# Side-Chain Changes in a Minibinder Against the Acyltransferase MbtK

The target is lysine N-acyltransferase MbtK from Streptomycetaceae, an enzyme that transfers an acyl group to lysine. The binder is a minibinder of 72 residues. Structures and outcomes alike are computed rather than measured, so any predicted effect on binding may be wrong.

Target sequence: MPVVSLRPLTRADFPLLREWLEQPHVRQWWREPEPTGAAVEAEYGPVVDGRDPTLCAVILADGQPVGLIQGYRHADSPDWDRAVGIPHAAGLDYLVGPPERRGQGIAPTAIAAFADLLLHSFPDVSVVVSAPQLANDASCRALQKAGFTHVRTTVLDSPDPSDAGPSALYTYAPGPKRSGGPGRARPDRPQPGLDHASHRDA

Starting binder sequence: MTKEELKEKLLEAFKDLPPEAQEALEEYLDIVIEDNKDKSDEEFEEYIKRNLKQIAAFFGPFDIPPFNFFFF

Structure prediction before any mutation:
Amino acid sequence: MPVVSLRPLTRADFPLLREWLEQPHVRQWWREPEPTGAAVEAEYGPVVDGRDPTLCAVILADGQPVGLIQGYRHADSPDWDRAVGIPHAAGLDYLVGPPERRGQGIAPTAIAAFADLLLHSFPDVSVVVSAPQLANDASCRALQKAGFTHVRTTVLDSPDPSDAGPSALYTYAPGPKRSGGPGRARPDRPQPGLDHASHRDA
Amino acid sequence: MTKEELKEKLLEAFKDLPPEAQEALEEYLDIVIEDNKDKSDEEFEEYIKRNLKQIAAFFGPFDIPPFNFFFF
């Protein structure tokens, strides 16, 4: 298995990210419009400029860029927070770009490391959620190997075509050694409003 | 301060990290300096301030000094 690491996305990565988004195995689940240079800049430019609170990382395998993984507080996307219905959550989406880099244990390793990073980075987040389409067997398996637990299957209320059909909701919670005591329990209510981040895995 | 002086200040702030993490931070900083070469030094300082939480998350999850400590 290759050595897997993460670093922040940079604008220098945008041409490669565009190539990954054009791959058939990625497009199957990331059903965005044609990933032109302008589209990639519009989606990810604010992130790399620190103007969008979404965290985006490049997945490295033996130092080589092989994918993208991203996370965001559900509280920053109220309609999505309400649709998912899990309070104090951060969402996680990922892709492996080169098709030959799939099935090497890269995704489970990156997912586990990034889930821990999200829990550290967002003090108000107590759980990480990923919601691949149920039919996306590869992502469901990768999440299970990363230590996520399947909690339900549901149709999520989302205008994003990438969320069409039943989704498998997976959660990841911190272990006992995480910094900061949980310090709260609250019943939660869905919040209004819709915003888009990529809500899919590949 | 200049972009290089700011880079040096950030590397000093993270000097207690493992050598691999320090190298990764330096590589990242070199990339973002080049990506922002058309910004003034003051604009680049604001860029780094906006990204400081992300930098700490990826390179140094421990306590880091408040960013303003390095500018005063």
């Amino acid at each position: 298995m290759p050595v897997v690491s993460l670093r922040p996305l940079t604008r220098a990565d945008f041409p490669l990210l565009r190539e990954w988004l054009e791959q058939p195995h990625v497009r199957q689940w990331w059903r965005e419009p044609e990933p032109t240079g302008a589209a990639v800049e519009a989606e990810y430019g604010p992130v790399v400029d620190g103007r969008d609170p979404t965290l985006c990382a490049v997945i490295l395998a033996d130092g080589q860029p092989v994918g993208l993984i991203q996370g965001y507080r559900h509280a920053d996307s109220p309609d999505w927070d309400r649709a998912v219905g899990i309070p104090h959550a951060a969402g996680l989406d990922y892709l492996v770009g080169p098709p030959e880099r799939r099935g090497q244990g890269i995704a489970p390793t990156a997912i586990a490391a990034f889930a821990d990073l999200l829990l550290h980075s967002f003090p108000d987040v107590s759980v990480v959620v990923s919601a691949p389409q149920l039919a996306n067997d590869a992502s469901c398996r990768a999440l299970q190997k990363a230590g996520f637990t399947h909690v339900r299957t549901t149709v999520l209320d989302s205008p994003d075509p990438s969320d069409a059909g039943p989704s498998a909701l997976y959660t990841y919670a911190p272990g006992p050694k995480r910094s900061g005591g949980p310090g709260r329990a609250r019943p939660d209510r869905p919040q209004p409003g819709l915003d888009h981040a990529s809500h899919r895995d590949a | 301060m200049t972009k290089e002086e700011l880079k040096e200040k950030l590397l000093e702030a993270f000097k207690d990290l493992p050598p691999e993490a320090q190298e990764a931070l330096e590589e990242y900083l070199d990339i973002v300096i080049e990506d922002n070469k058309d910004k003034s030094d003051e604009e680049f300082e604001e860029y780094i301030k906006r990204n400081l939480k992300q930098i700490a998350a990826f390179f140094g999850p421990f306590d880091i000094p408040p960013f303003n400590f390095f500018f005063f």

In the starting design, helices 2 and 3 of the binder face the target. On helix 2, Tyr28 rests against target Pro8 and Thr10, Ile31 touches Thr10, and Asp35 hydrogen-bonds to the backbone of target Arg11. On helix 3, Tyr47 and Arg50 hydrogen-bond to the backbone of target Val48 and Asp49, respectively. Further along, Gln54 lies against target Pro8 and Leu55, Phe58 reaches a largely nonpolar patch that includes target Leu6, Pro8, Phe114 and Leu117, and Phe59 touches Pro8. Each variant below starts from the best design so far, and its edits are kept only if it ranks better.

1. The first variant is Y28D/F58D. It places an acid on helix 2, where Tyr28 meets target Pro8 and Thr10, and another on helix 3, where Phe58 meets the nonpolar patch. The pair is predicted to destabilize the complex strongly, and the starting design stays the best design so far. The model no longer places the binder with any confidence, so there are no new contacts to read. A likely reason is that a charged, smaller Asp is a poor substitute for an aromatic ring beside nonpolar residues, though the two edits are not separated.

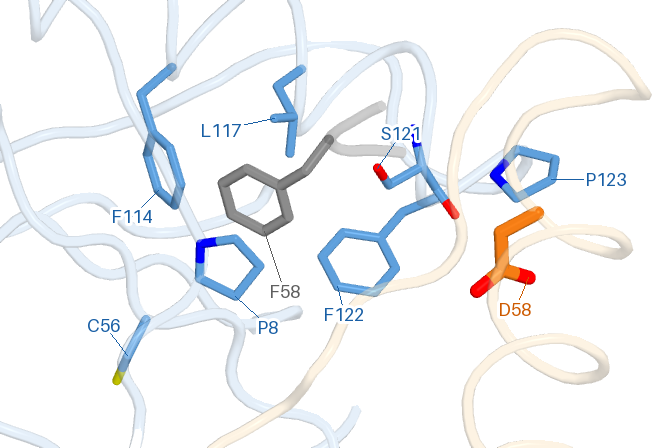
Close-up of F58D, laid onto the earlier design's pose, with the old side chain gray, the new one orange and target residues, including Pro8, Phe114 and Leu117, blue. The close-ups each come from a single predicted structure, whose polar contacts are dashed; the discussion ignores those that don't recur across predictions.

2. The next variant, I31Y/A57F/F58W, enlarges three side chains. In the best design so far, Ile31 touches target Thr10, Ala57 only grazes target Leu117 and Ser121, and Phe58 fills the nonpolar patch. Together the edits are expected to hurt badly, and none is kept. Again the model offers no reliable placement. Added bulk at a close-fitting surface may be the trouble, but the variant cannot say which residue is to blame.

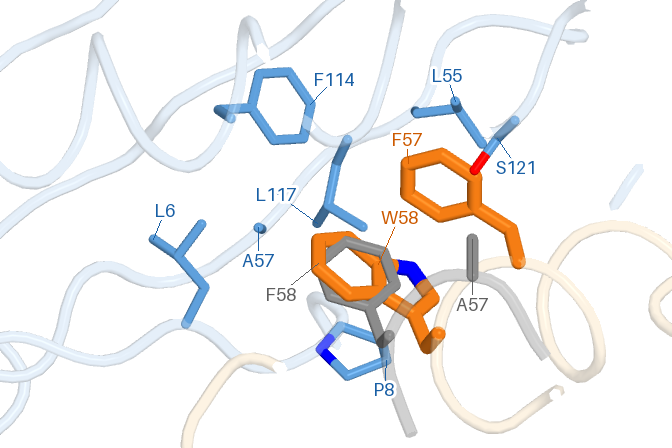
Close-up of F58W and A57F, with target Leu6, Pro8, Leu55, Phe114 and Leu117 among the residues drawn.

3. Here the variant is F58D/P61Y. Phe58 has the same nonpolar surroundings as before, while Pro61, in the loop after helix 3, makes no lasting contact with the target. The prediction is a much weaker complex, and the best design so far is unchanged. The new side chains have no dependable position. As in the first trial, Asp replaces Phe58 and brings charge toward nonpolar target residues, which may well contribute; P61Y could also matter.

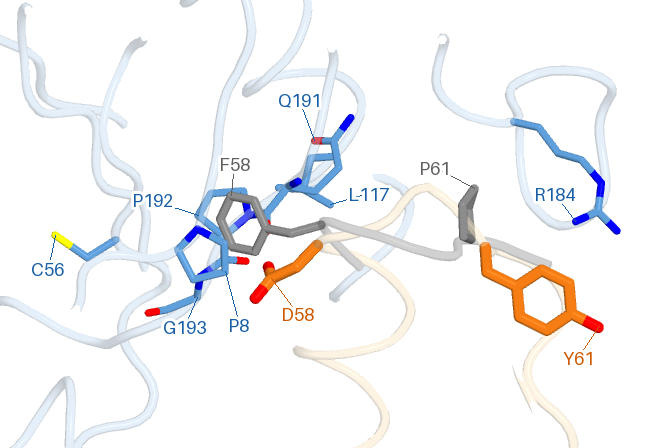
Close-up of F58D and P61Y, with target Pro8, Leu117, Arg184 and Gln191 among the residues drawn.

4. Variant R50Q/N51I/F67I edits two neighbors on helix 3 and one residue in the C-terminal loop. Arg50 hydrogen-bonds to the backbone of target Asp49 and lies against Gly50 and Arg51, with its positive charge close to that of Arg51. Asn51 makes only slight contact with target residues 47 to 50, and Phe67 has no lasting contact. This variant is predicted to stabilize the complex, and all three edits carry forward. Gln50 keeps the hydrogen bond, Ile51 now rests on target Asp49, and the binder shifts so that Gln54 gives up Pro8 and hydrogen-bonds to the backbone of target Val47. Removing the like charge beside Arg51 is a plausible part of the gain.

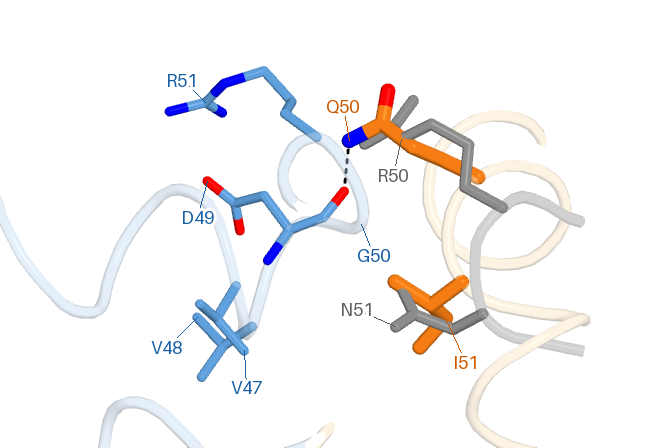
Close-up of R50Q and N51I, with target Val47, Val48, Asp49, Gly50 and Arg51 drawn.

5. Variant F58L/F59W/D63A changes the end of helix 3 and the loop beyond it. Phe58 touches target Arg7, Pro8, Leu55, Ala57, Phe114 and Leu117; Phe59 touches Pro8; Asp63 has no lasting contact. The set is expected to hurt severely, so the best design so far remains that of trial 4. No trustworthy pose results. Since Leu and Trp are both nonpolar, polarity alone does not explain the loss; a changed fit is possible, but the contacts cannot show it.

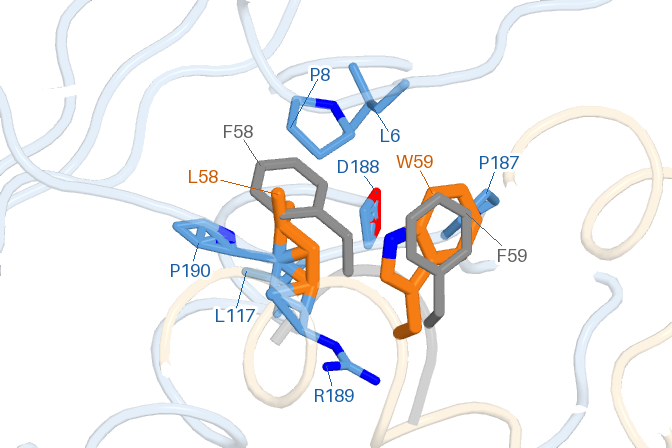
Close-up of F58L and F59W, with target Leu6, Pro8, Leu117 and Pro187 among the residues drawn.

6. In variant Y28H/K53L/F59L, two aromatic contacts are altered along with a lysine that does not touch the target. Tyr28 lies against target Pro8 and Thr10, and Phe59 against Pro8. The complex is predicted to be far less stable, and the edits are dropped. The pose is again too uncertain to interpret. Both Tyr28 and Phe59 lose a larger aromatic ring next to Pro8, which may weaken nonpolar contact there, though K53L is not ruled out as a cause.

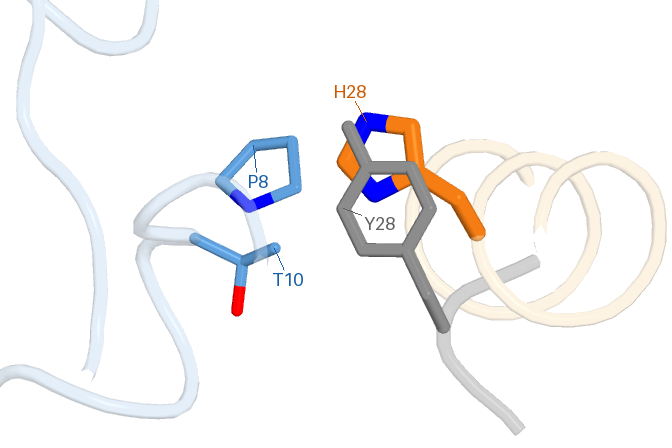
Close-up of Y28H, with target Pro8 and Thr10 drawn.

7. Variant F62P/P65E works entirely in the loop after helix 3. Phe62 touches target His120, while Pro65 makes no lasting contact. The pair is expected to help, and both edits join the best design so far. Neither Pro62 nor Glu65 touches the target in any steady way, so the variant improves while giving up a contact. The interface does not explain why.

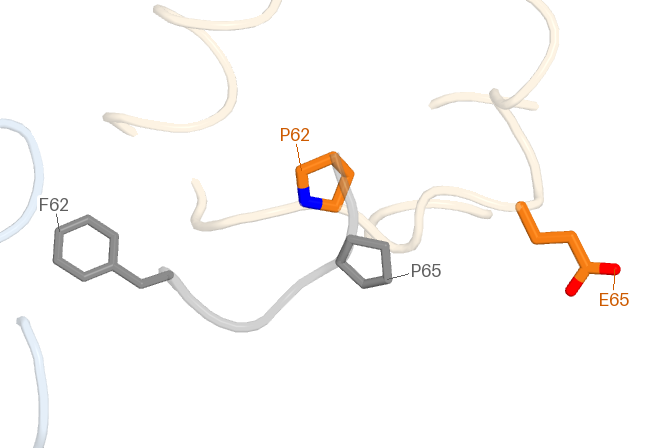
Close-up of F62P and P65E, with the old binder laid onto the new pose and no target residue close enough to be drawn.

8. Variant I31L/Q50R/A56N touches both helices. Ile31 sits on target Thr10, Gln50 hydrogen-bonds to the backbone of target Asp49 and rests on that residue, and Ala56 has no steady contact. The predicted effect is close to neutral, so the edits are not adopted. Leu31 reaches target Arg7 as well as Thr10. Arg50 keeps its hydrogen bond but again brings its positive charge close to Arg51, while a shift in pose costs Tyr47 its hydrogen bond to Asp49 and Ile51 its contact there. These gains and losses may roughly cancel.

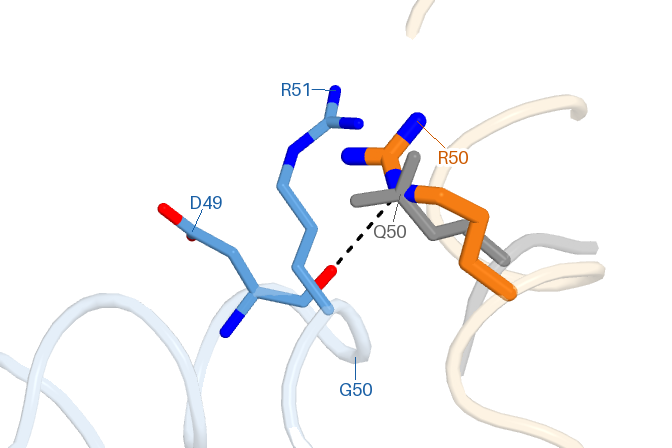
Close-up of Q50R, with target Asp49, Gly50 and Arg51 drawn.

9. Variant Y28V/I51T/Q54S trims three contact residues. Tyr28 rests on target Pro8 and Thr10, Ile51 on Asp49, and Gln54 hydrogen-bonds to the backbone of Val47. The trio is predicted to destabilize the complex strongly, and the best design so far stands. Val28 now makes only fleeting contact with Arg7, Pro8 and Thr10, Thr51 still touches Asp49, and Ser54 loses its hold on the target as the pose shifts. The shorter side chains at 28 and 54 probably reach less of the surface, although their separate effects are unknown.

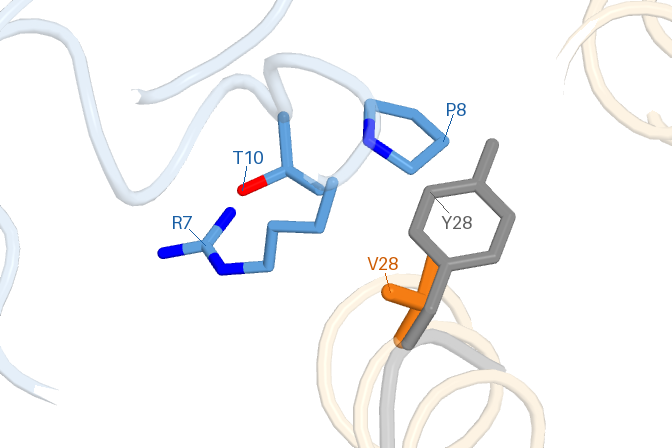
Close-up of Y28V, with target Arg7, Pro8 and Thr10 drawn.

10. Variant A24I/F58V enlarges a side chain on helix 2 and shrinks one on helix 3. Ala24 has no steady target contact, whereas Phe58 touches Arg7, Pro8, Ala57, Phe114 and Leu117. The pair is expected to help, and both edits carry forward. Ile24 now rests on target Arg7 and Leu60. Val58 gives up the deeper set of contacts but holds Leu6, Arg7 and Pro8. The pose shifts, with Tyr28 gaining Arg7, Tyr47 losing its hydrogen bond to Asp49, and Gln50 no longer resting on Asp49. New nonpolar contact at position 24 may offset what is lost at 58, but no variant tests the edits apart.

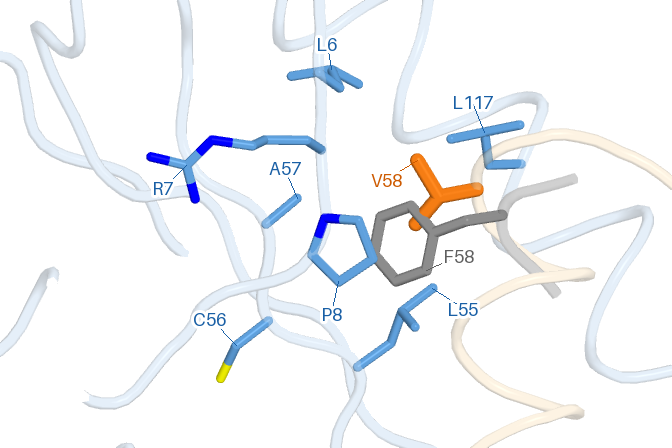
Close-up of F58V, with target Leu6, Arg7, Pro8, Leu55 and Leu117 among the residues drawn.

11. Variant D35L/A57M removes an acid and lengthens a small side chain. Asp35 hydrogen-bonds to the backbone of target Arg11 and Ala12 and also lies against them; Ala57 touches target Leu55. The prediction shows essentially no change, so the best design so far is kept. Leu35 loses the hydrogen bonds but still touches Arg11 and Ala12. Met57 extends from Leu55 to Ser121 and Phe122, Tyr47 regains its hydrogen bond to Asp49, and Val58 gains Leu55. The added contacts may compensate for the lost hydrogen bonds.

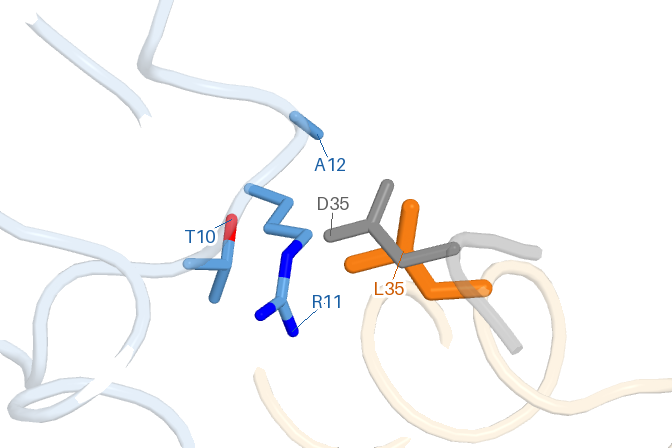
Close-up of D35L, with target Thr10, Arg11 and Ala12 drawn.

12. Variant V32A/Q54E makes one side chain smaller and gives another a negative charge. Val32 brushes target Thr10, and Gln54 hydrogen-bonds to the backbone of target Val47. The complex is predicted to be much less stable, and neither edit is kept. The model cannot settle on a pose. Replacing neutral Gln with charged Glu may disturb the hydrogen-bonding site, but V32A is an equally untested suspect.

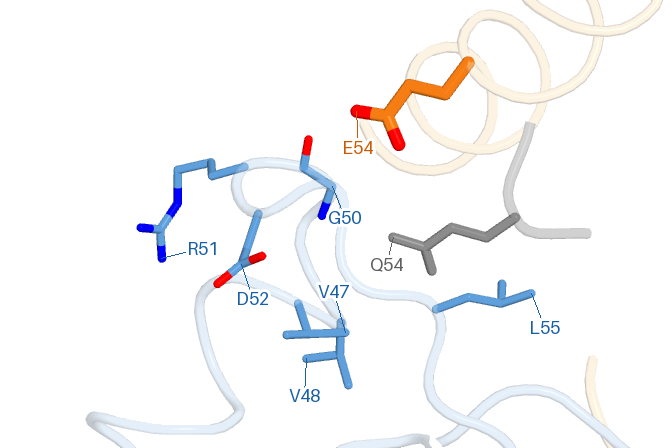
Close-up of Q54E, laid onto the earlier design's pose, with target Val47, Val48, Arg51, Asp52 and Leu55 among the residues drawn.

13. Variant I24V/V32M/V58I exchanges nonpolar side chains for others of different size. Ile24 rests on target Arg7 and Leu60, Val32 brushes Thr10, and Val58 touches Leu6, Arg7 and Pro8. The set is expected to hurt greatly, leaving the best design so far unchanged. No dependable placement emerges. Because every replacement is still nonpolar, size and fit are likelier causes than polarity, but the responsible position cannot be identified.

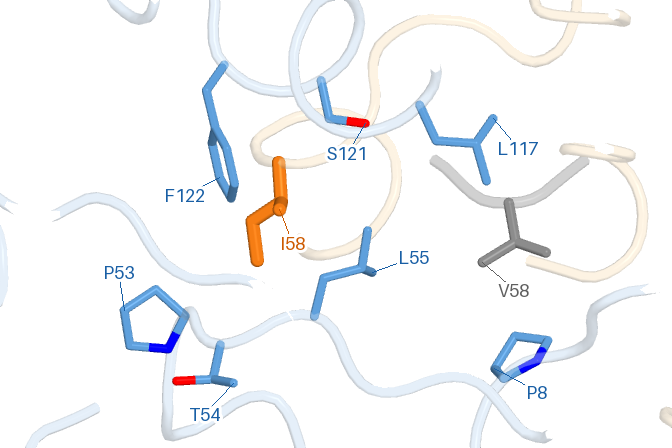
Close-up of V58I, laid onto the earlier design's pose, with target Pro8, Leu55, Leu117 and Phe122 among the residues drawn.

14. In variant I24Y/D35S/V58A, Ile24 gives up its place on target Arg7 and Leu60 to a larger aromatic residue. Asp35, which hydrogen-bonds to the backbone of Arg11 and Ala12, becomes a smaller polar residue, and Val58, on Leu6, Arg7 and Pro8, is cut back to Ala. A strongly destabilized complex is predicted, and the edits are discarded. The pose is unreliable once more. Ala58 offers less nonpolar surface than Val, which may contribute, but all three contacts change at once.

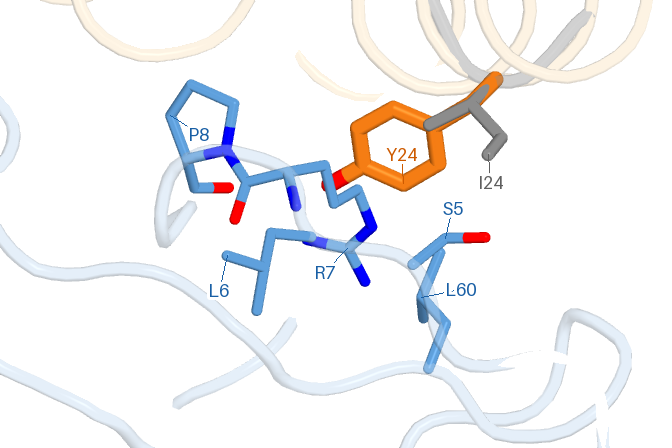
Close-up of I24Y, laid onto the earlier design's pose, with target Ser5, Leu6, Arg7, Pro8 and Leu60 drawn.

15. Variant I31F/A57K introduces an aromatic ring on helix 2 and a positive charge on helix 3. Ile31 touches target Thr10, and Ala57 touches Leu55. The pair is expected to hurt substantially, so the best design so far is retained. Yet Phe31 reaches Arg7, Thr10 and Ala12, and Lys57 touches Leu55 and Ser121. The contacts are broader, not poorer, and do not explain the result.

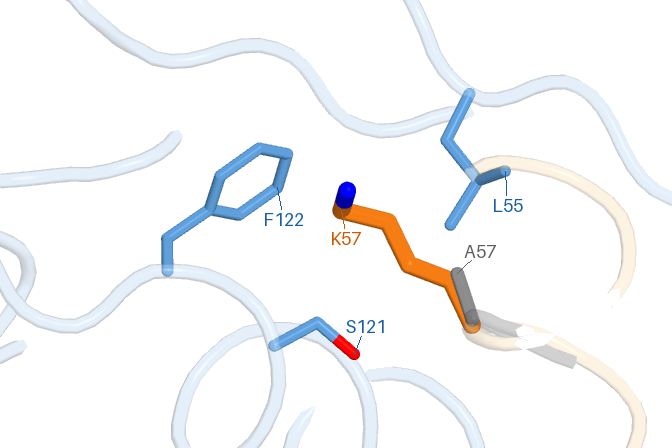
Close-up of A57K, with target Leu55, Ser121 and Phe122 drawn.

The best design overall is the one formed in trial 10. It combines R50Q/N51I/F67I, F62P/P65E and A24I/F58V, and is predicted to bind far better than the starting design.

Final binder sequence: MTKEELKEKLLEAFKDLPPEAQEILEEYLDIVIEDNKDKSDEEFEEYIKQILKQIAAVFGPPDIEPINFFFF

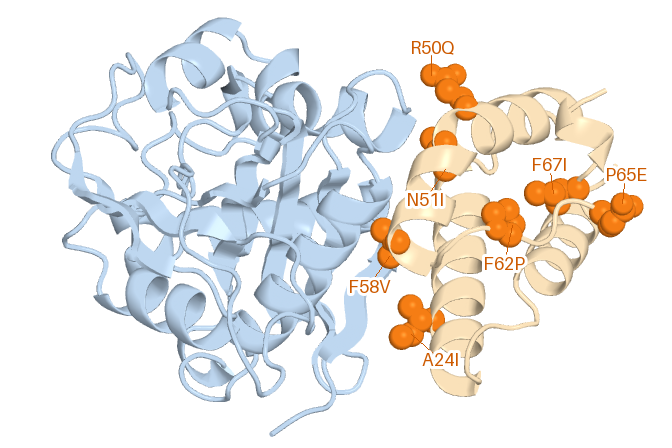
The whole final complex, with the target pale blue, the binder pale orange and the side chains that differ from the start shown as orange spheres.

What this target wants from a binder, as far as the predictions go, is two helices with different tasks. Helix 2 covers target residues 7 to 12 and Leu60. The predictions favor a nonpolar Ile at 24 and an aromatic Tyr at 28; Asp, His and Val at 28 all appear in variants that fare much worse, though always beside other edits. At 31, Ile or Leu seems acceptable, while Tyr and Phe occur only in losing combinations. Asp35 supplies hydrogen bonds to the target backbone, but the near-neutral result with Leu35 and Met57 suggests they are not indispensable.

Helix 3 covers the target's 47 to 51 stretch and the nonpolar surface around Pro8 and Leu55. Here the predictions favor a polar Gln at 50 and 54, each hydrogen-bonding to the target backbone, with Tyr47 doing the same and nonpolar Ile51 resting on Asp49. Arg at 50 keeps its hydrogen bond but sits near target Arg51, so it is a choice to weigh, not to forbid. Position 57 appears to accept Ala or Met, and Lys there is a risk. Position 58 calls for a nonpolar side chain that fits: Phe serves in the earlier designs and Val in the final one, while Asp is best avoided and Trp, Leu, Ile and Ala all come with heavy predicted losses. Phe59 is also worth keeping against Pro8. Because every variant combines edits, these are preferences to test one at a time, not settled rules.